# Editing a nanobody against an E. coli fimbrial regulator

The surface covered by this nanobody was a mostly helical patch, where a tryptophan and a few other hydrophobic side chains lay among acidic and basic ones. It belonged to a PapB/FocB family transcriptional regulator of fimbrial expression from Escherichia coli. All structures and binding effects here were computed, and none was measured.

Target sequence: MDIQNRNKTYLNLLTSKHSMIYLSRGGVGHDHFWLLTELTSIRSEKMIRALYDYFVSGYLRSEICDMHGVSQSNLSLSIKKIQHTYKIVKALEHLN

Starting nanobody: EVQLVESGGGLVQAGGSLRLSCVASGIMLNAGLKAWYRQPPGNERDWVATIYRRLQFYADSVKGRFTVSRDNAKNTLYLQMNSLEPEDTATYYCWDVAAKIWGQGTLVTVSS

In silico complex, binder last:
Amino acid sequence: MDIQNRNKTYLNLLTSKHSMIYLSRGGVGHDHFWLLTELTSIRSEKMIRALYDYFVSGYLRSEICDMHGVSQSNLSLSIKKIQHTYKIVKALEHLN
Amino acid sequence: EVQLVESGGGLVQAGGSLRLSCVASGIMLNAGLKAWYRQPPGNERDWVATIYRRLQFYADSVKGRFTVSRDNAKNTLYLQMNSLEPEDTATYYCWDVAAKIWGQGTLVTVSS
Repeated sequence: MDIQNRNKTYLNLLTSKHSMIYLSRGGVGHDHFWLLTELTSIRSEKMIRALYDYFVSGYLRSEICDMHGVSQSNLSLSIKKIQHTYKIVKALEHLN
Repeated sequence: EVQLVESGGGLVQAGGSLRLSCVASGIMLNAGLKAWYRQPPGNERDWVATIYRRLQFYADSVKGRFTVSRDNAKNTLYLQMNSLEPEDTATYYCWDVAAKIWGQGTLVTVSS
């Protein structure tokens, strides 16, 4: 019995429900974006403008990196933080 | 208890300027996050500008013409509107994003 394969399967099951809860690029309203951002630790003004262009304005990550001078890896990490925050908010809604 | 009161609207000729004010009173949940919306006659409310901490964001239709700012000592949000166009005619509302509270609105009419 491969315990590490069972743990990977369990982790995949735990994360698969969260993958159904997702913010589309350009599909986030202004007020929604601000409230999600306030719940994160992200405070860089340059990164916040970059995230706005991704979630609200709908620019591609490559365009955003060029426009704002942010690295693609830092942008991708920050996008994941916003996505994770949204999943937590959706989970909290079910408890209220 | 929490209240937002807009003022400064009026009739102005195209190309003119107005400064709107929104005075906040009561217990504020997030004083650093406020927005201006506008509702043209017969239309839905449209986002105009947001102030978030030290950042300002604007709808494309008003970029370069409108400036949002805040005076924390007066609990007042401002919207400076320059180079006004007839399409800017609307009732302007202050909106507290966190508390989900609107002000009563102030009418701006821009004549040609």

Residues are numbered sequentially along each chain, without an antibody numbering scheme. The target's patch ran from His30 to Tyr52, with Arg43 in a loop. The binder met it mainly through CDR2, with further contacts from CDR1, CDR3 and framework Trp47. Both chains had a Tyr52. Every edit was to the binder, and each mutant was built on and compared with the best design so far, called the current lead.

Mutant 1. With Y52V and Q56R, both in CDR2, the binder was predicted to hold the target far less tightly. Its Tyr52 had rested against the target's Trp34, Thr37 and Glu38 and hydrogen bonded to Glu38, whereas valine reached only Trp34. Arginine at 56 lost a backbone hydrogen bond to the target's Arg49 and merely grazed it. Either loss could have mattered.

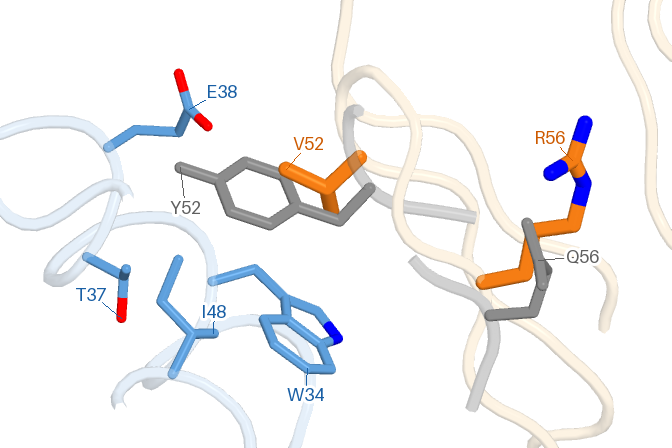
Y52V and Q56R near the target's Trp34, Thr37, Glu38 and Ile48, with old side chains gray, new ones orange and target residues blue. Here and below, any dashes link polar atoms that lie close in one sampled model; the discussion ignores those that don't recur across predictions.

Mutant 2. All told, the L33I and Y52R variant bound more weakly in the model. Isoleucine in CDR1 extended its contacts from the target's Trp34 to Leu35 and Glu38. Arginine formed a salt bridge with Glu38, but gave up the tyrosine's packing on Thr37 and Glu38 and brought positive charge near the target's Arg43, which may have offset the gains.

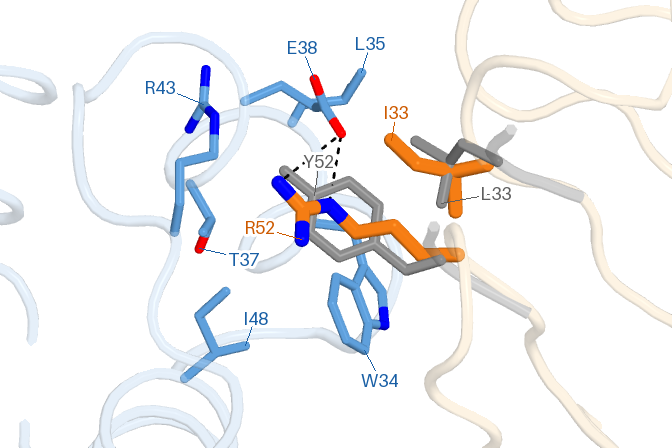
L33I and Y52R near the target's Trp34, Leu35, Glu38 and Arg43.

Mutant 3. The F57L change in CDR2 seemed to hurt predicted binding badly. Phenylalanine had lain against the target's Trp34, Arg49 and Tyr52. Leucine no longer reached Arg49, and the neighbouring binder Gln56 lost its backbone hydrogen bond to that residue. A flat ring probably suited these broad side chains better than a smaller, branched group.

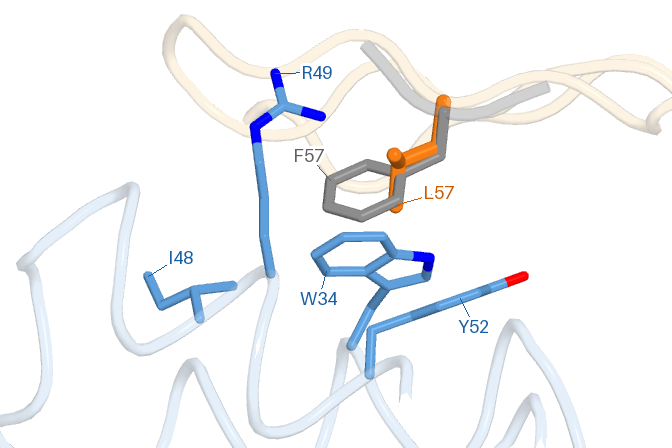
F57L near the target's Trp34, Ile48, Arg49 and Tyr52.

Mutant 4. Probably, G32F and L33A in CDR1 left the binder holding on more tightly, as computed. Glycine had made no lasting contact, but phenylalanine covered the target's Trp34, Leu35 and Glu38, while alanine still touched Trp34. The added hydrophobic contact was a plausible reason, though the smaller neighbour may also have helped. Both edits were carried forward.

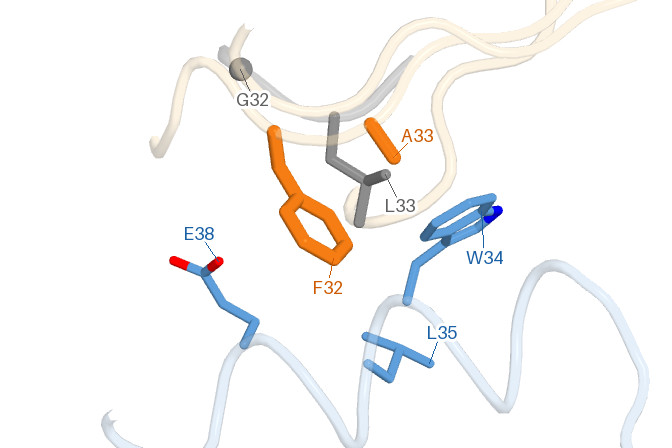
G32F and L33A near the target's Trp34, Leu35 and Glu38.

Mutant 5. By the model's reckoning, the Y52H and F57L variant was a much weaker binder than the current lead. Histidine kept a hydrogen bond to the target's Glu38 but missed Thr37 and Ile48, both of which the lead's tyrosine touched. Leucine kept the same partners as phenylalanine. Elsewhere, the binder's Leu55 gained the target's Trp34, while its Phe32 lost Trp34 and Leu35.

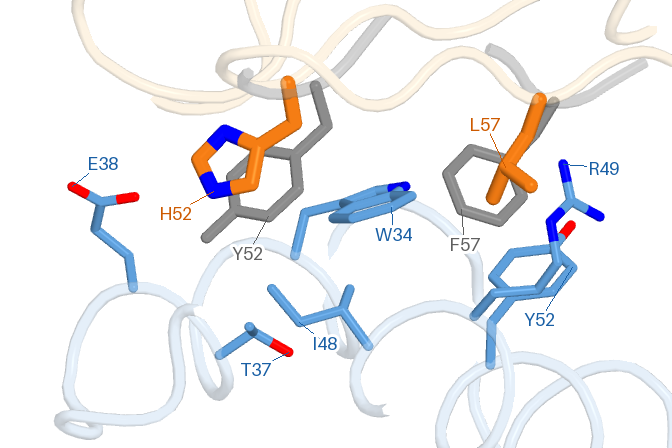
Y52H and F57L near the target's Trp34, Thr37, Glu38, Ile48, Arg49 and Tyr52.

Mutant 6. Basically, L55H in CDR2 pushed predicted binding downward. Leucine had packed against the target's Glu45, Ile48 and Arg49, and histidine retained only Glu45. In this version of the loop, the more polar ring apparently offered nothing to make up for the lost hydrophobic contact.

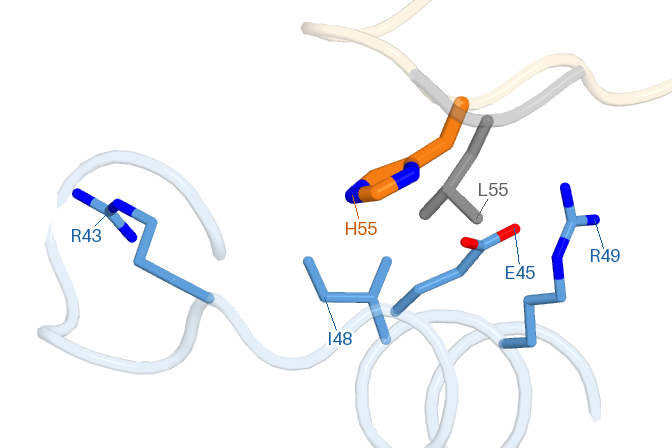
L55H near the target's Arg43, Glu45, Ile48 and Arg49.

Mutant 7. With N30K in CDR1 and F57L, the modelled binder appeared to grip less tightly. Neither side chain at 30 settled on the target. Leucine at 57 kept its partners, but the binder's Phe32 again slipped off the target's Trp34 and Leu35. Mutant 5 shared both F57L and that slip, hinting that the ring at 57 helped seat the wider interface.

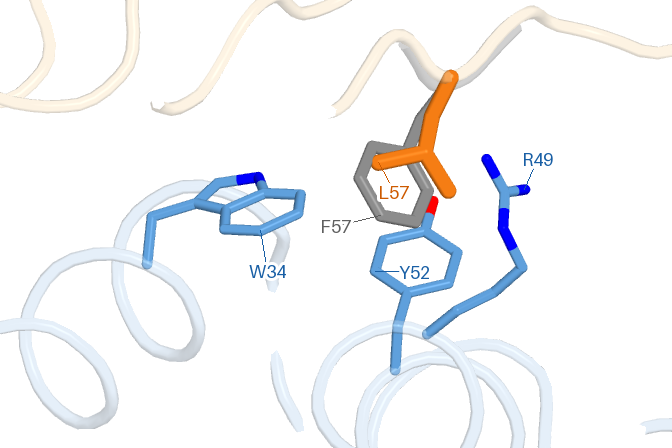
F57L near the target's Trp34, Arg49 and Tyr52.

Mutant 8. All told, the variant with T50K in CDR2 and V97N in CDR3 was predicted to bind far more weakly. Threonine had touched the target's Trp34, and valine its Asp31 and Leu35. The mutant could not be placed reliably on the target, so its contacts were unknown. A long charged side chain and a polar amide may have been poor matches for these largely hydrophobic spots.

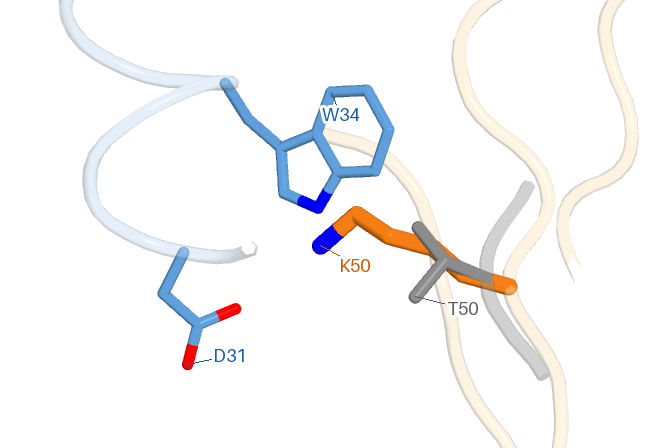
T50K near the target's Asp31 and Trp34.

Mutant 9. The R53G and L55I changes in CDR2 seemed to hurt computed binding. Glycine gave up arginine's salt bridge with the target's Glu38 and its packing on Arg43. Isoleucine kept all of leucine's partners, while the binder's Phe32 lost the target's Trp34. The contacts suggested that Arg53 was useful despite the like charge nearby, although neither edit was tested alone.

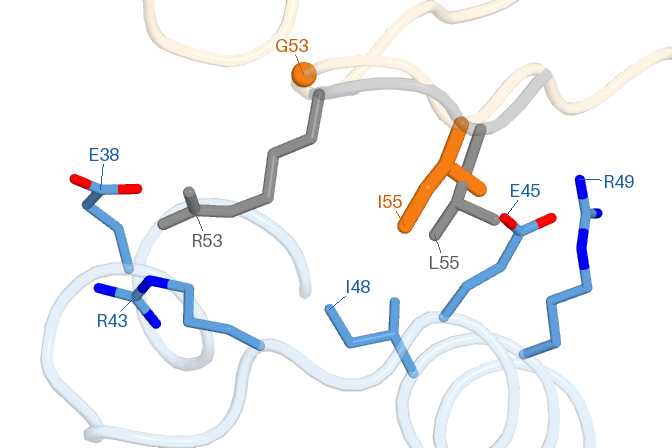
R53G and L55I near the target's Glu38, Arg43, Glu45, Ile48 and Arg49.

Mutant 10. A33Y and Y52N probably left the binder far weaker, going by the prediction. The new tyrosine hydrogen bonded to the target's Asp31 and packed on Asp31, Trp34 and Leu35, but asparagine at 52 kept only Trp34. The binder's Phe32 also lost Trp34, and its Leu55 lost Arg49. The bulky ring may have crowded its neighbour while the shorter side chain left a gap.

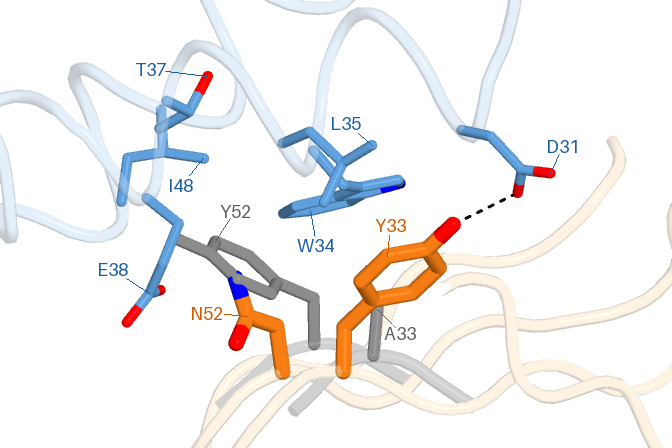
A33Y and Y52N near the target's Asp31, Trp34, Leu35, Thr37, Glu38 and Ile48.

Mutant 11. By the model's reckoning, the A98L variant was a stronger binder than the current lead. Alanine at this CDR3 position had no regular contact, and leucine just brushed the target's Leu35. The pairing was hydrophobic, but so light a touch hardly explained the gain. The edit joined the lead.

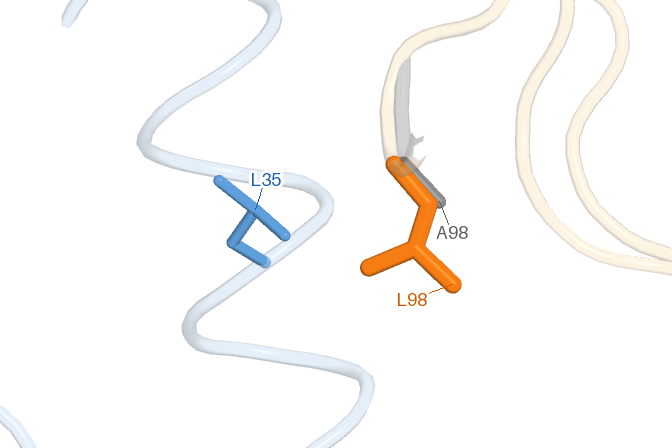
A98L near the target's Leu35.

Mutant 12. Basically, F32G and R53E pushed expected binding downward. Glycine gave up the ring's packing on the target's Trp34, Leu35 and Glu38. Glutamate made no stable contact, and would tend to repel Glu38 where arginine had paired with it. The binder's Tyr52 also lost its hydrogen bond to Glu38, and firmer contact between binder Leu98 and target Leu35 apparently did not compensate.

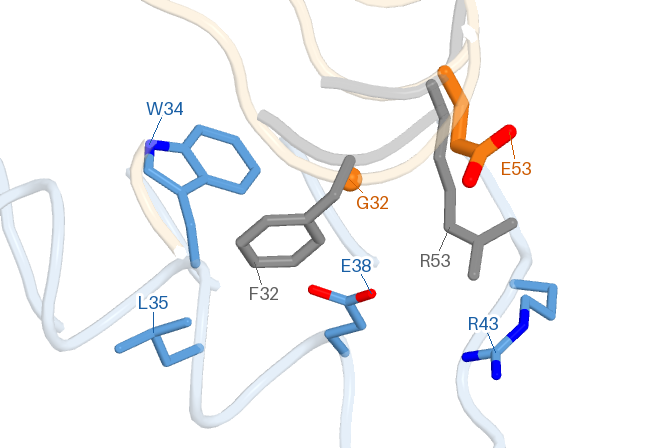
F32G and R53E near the target's Trp34, Leu35, Glu38 and Arg43.

Mutant 13. With T50M and V97L, the binder appeared much weaker in the prediction. Methionine touched the target's Trp34 as threonine had. Leucine added Trp34 and Leu35 to the Asp31 contact that valine made in the current lead, though the binder's Ala33 lost Trp34. These contacts did not account for so large a drop, but both new side chains were bigger and may have crowded the site.

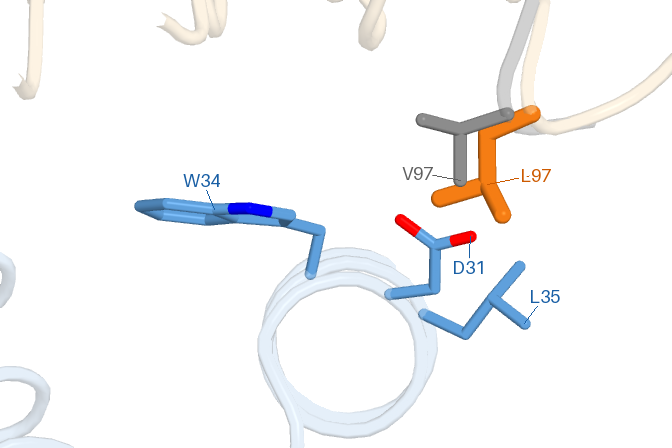
V97L near the target's Asp31, Trp34 and Leu35.

Mutant 14. All told, the M28N and Y52S variant was computed to bind far more weakly. Position 28 in CDR1 stayed clear of the target before and after. Serine at 52 kept the target's Trp34 but lost Thr37, Ile48 and the hydrogen bond to Glu38. That made the missing tyrosine the likelier cause, since serine offered a hydroxyl without the reach.

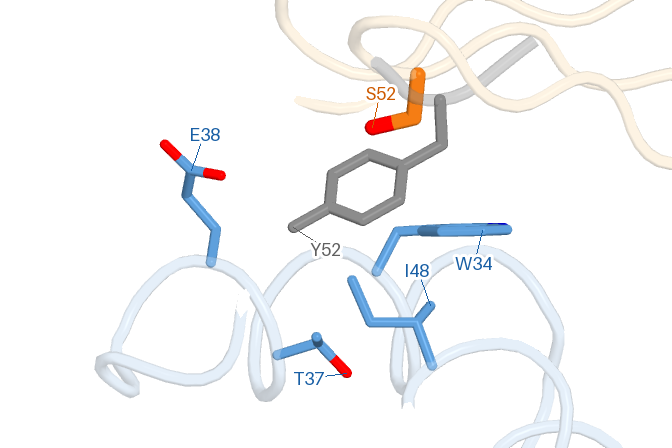
Y52S near the target's Trp34, Thr37, Glu38 and Ile48.

Mutant 15. The Y52F and F57Y changes, which moved a hydroxyl between two binder rings, seemed to hurt modelled binding. Phenylalanine at 52 lost the target's Ile48 and the hydrogen bond to Glu38. Tyrosine at 57 lost the target's Arg49, as did the backbone of binder Gln56. A new hydrogen bond from binder Arg53 to the backbone of target Ile42 was apparently too little in return.

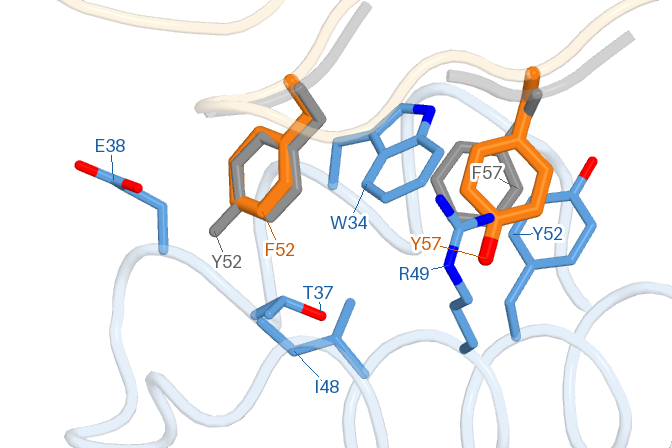
Y52F and F57Y near the target's Trp34, Thr37, Glu38, Ile48, Arg49 and Tyr52.

Mutant 16. Probably, F32I and T50I left the binder attached less tightly, the prediction suggested. Isoleucine at 32 touched only the target's Glu38, missing Trp34 and Leu35, while isoleucine at 50 kept threonine's Trp34 contact. Position 32 seemed to need a ring's breadth, though a cost at 50 could not be excluded.

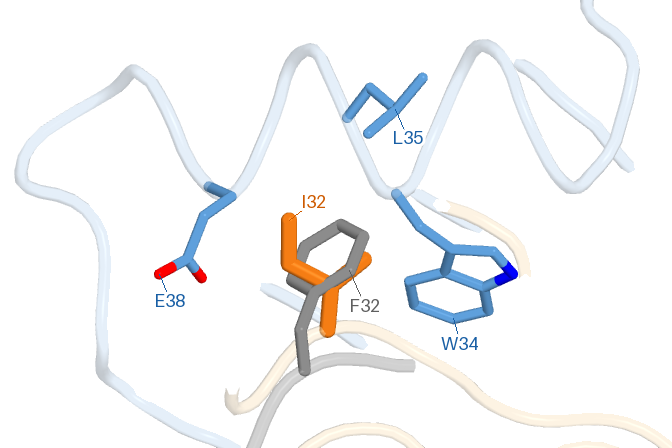
F32I near the target's Trp34, Leu35 and Glu38.

Mutant 17. By the model's reckoning, the L55H and Q56P variant was a stronger binder than the current lead. Histidine again kept only the target's Glu45, proline preserved the backbone hydrogen bond to Arg49, and the binder's Arg54 lost its salt bridge with Glu45. The contacts did not explain the gain. Since L55H alone had fared worse on an earlier lead, proline may have stiffened CDR2 in a useful shape, by itself or with the histidine. Both edits were kept.

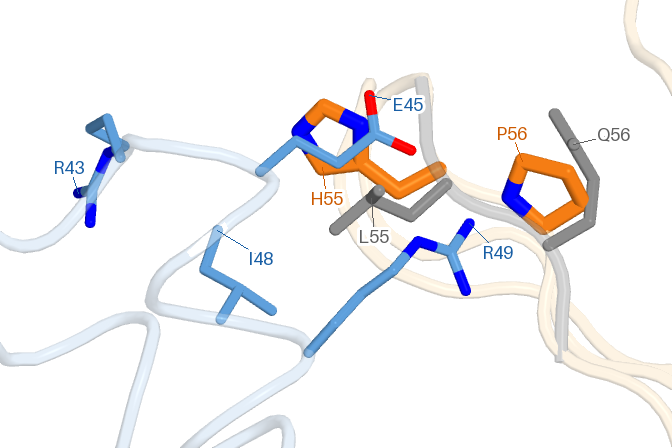
L55H and Q56P near the target's Arg43, Glu45, Ile48 and Arg49.

Mutant 18. Basically, F57W pushed predicted binding downward. Tryptophan kept the target's Trp34, Arg49 and Tyr52 and added Ile48. The binder's His55 also gained a hydrogen bond to the target's Glu45, and its Val97 reached Trp34. The extra contacts left the drop unexplained, though the larger ring may have fitted less comfortably.

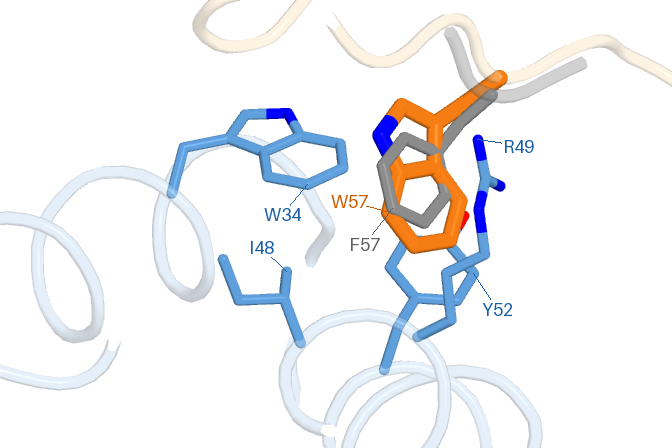
F57W near the target's Trp34, Ile48, Arg49 and Tyr52.

Mutant 19. With F32L and P56R, the binder was expected to bind far less tightly. Leucine, like isoleucine before it, kept only the target's Glu38. Arginine retained the backbone hydrogen bond to the target's Arg49 but removed proline's rigidity and added a like charge. New contacts from the binder's His55, Phe57 and Trp95 did not appear to make up the difference.

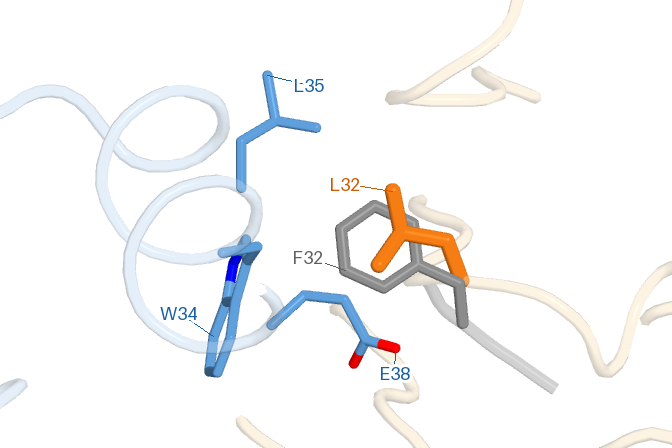
F32L near the target's Trp34, Leu35 and Glu38.

The best design overall was mutant 17, carrying G32F, L33A, L55H, Q56P and A98L. It was predicted to bind far better than the starting nanobody, and its interface was modelled with confidence.

Final nanobody: EVQLVESGGGLVQAGGSLRLSCVASGIMLNAFAKAWYRQPPGNERDWVATIYRRHPFYADSVKGRFTVSRDNAKNTLYLQMNSLEPEDTATYYCWDVLAKIWGQGTLVTVSS

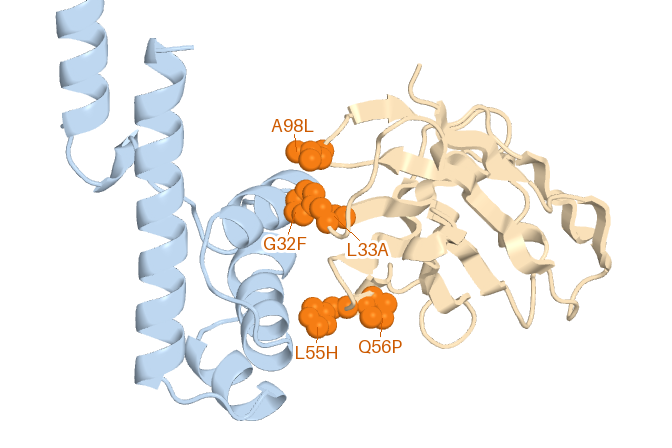
The whole final complex, with the target pale blue, the binder pale orange and side chains that differ from the start shown as orange spheres.

The predictions favored a binder that surrounded the target's Trp34 with three aromatic rings. These were phenylalanine at 32, also covering Leu35 and Glu38; tyrosine at 52, reaching Thr37 and Ile48 and hydrogen bonding to Glu38; and phenylalanine at 57, against the target's Arg49 and Tyr52. The evidence was cleanest at 57, where single edits to a smaller and a larger side chain both lost ground. Edits at 32 and 52 always came with a second change.

Around those rings, the predictions favored compact side chains at binder positions 33, 50 and 97, arginine at 53 to pair with the target's Glu38, and leucine at 98. Histidine at 55 was favored only alongside proline at 56, whose backbone still bonded to the target's Arg49. The binder's Trp47 and Trp95 met the target's His30 and Asp31 but were never varied. The changes to avoid, on these predictions, were replacing any of the three rings, adding bulk or charge at 50 and 97, removing the positive charge at 53, and placing arginine at 56.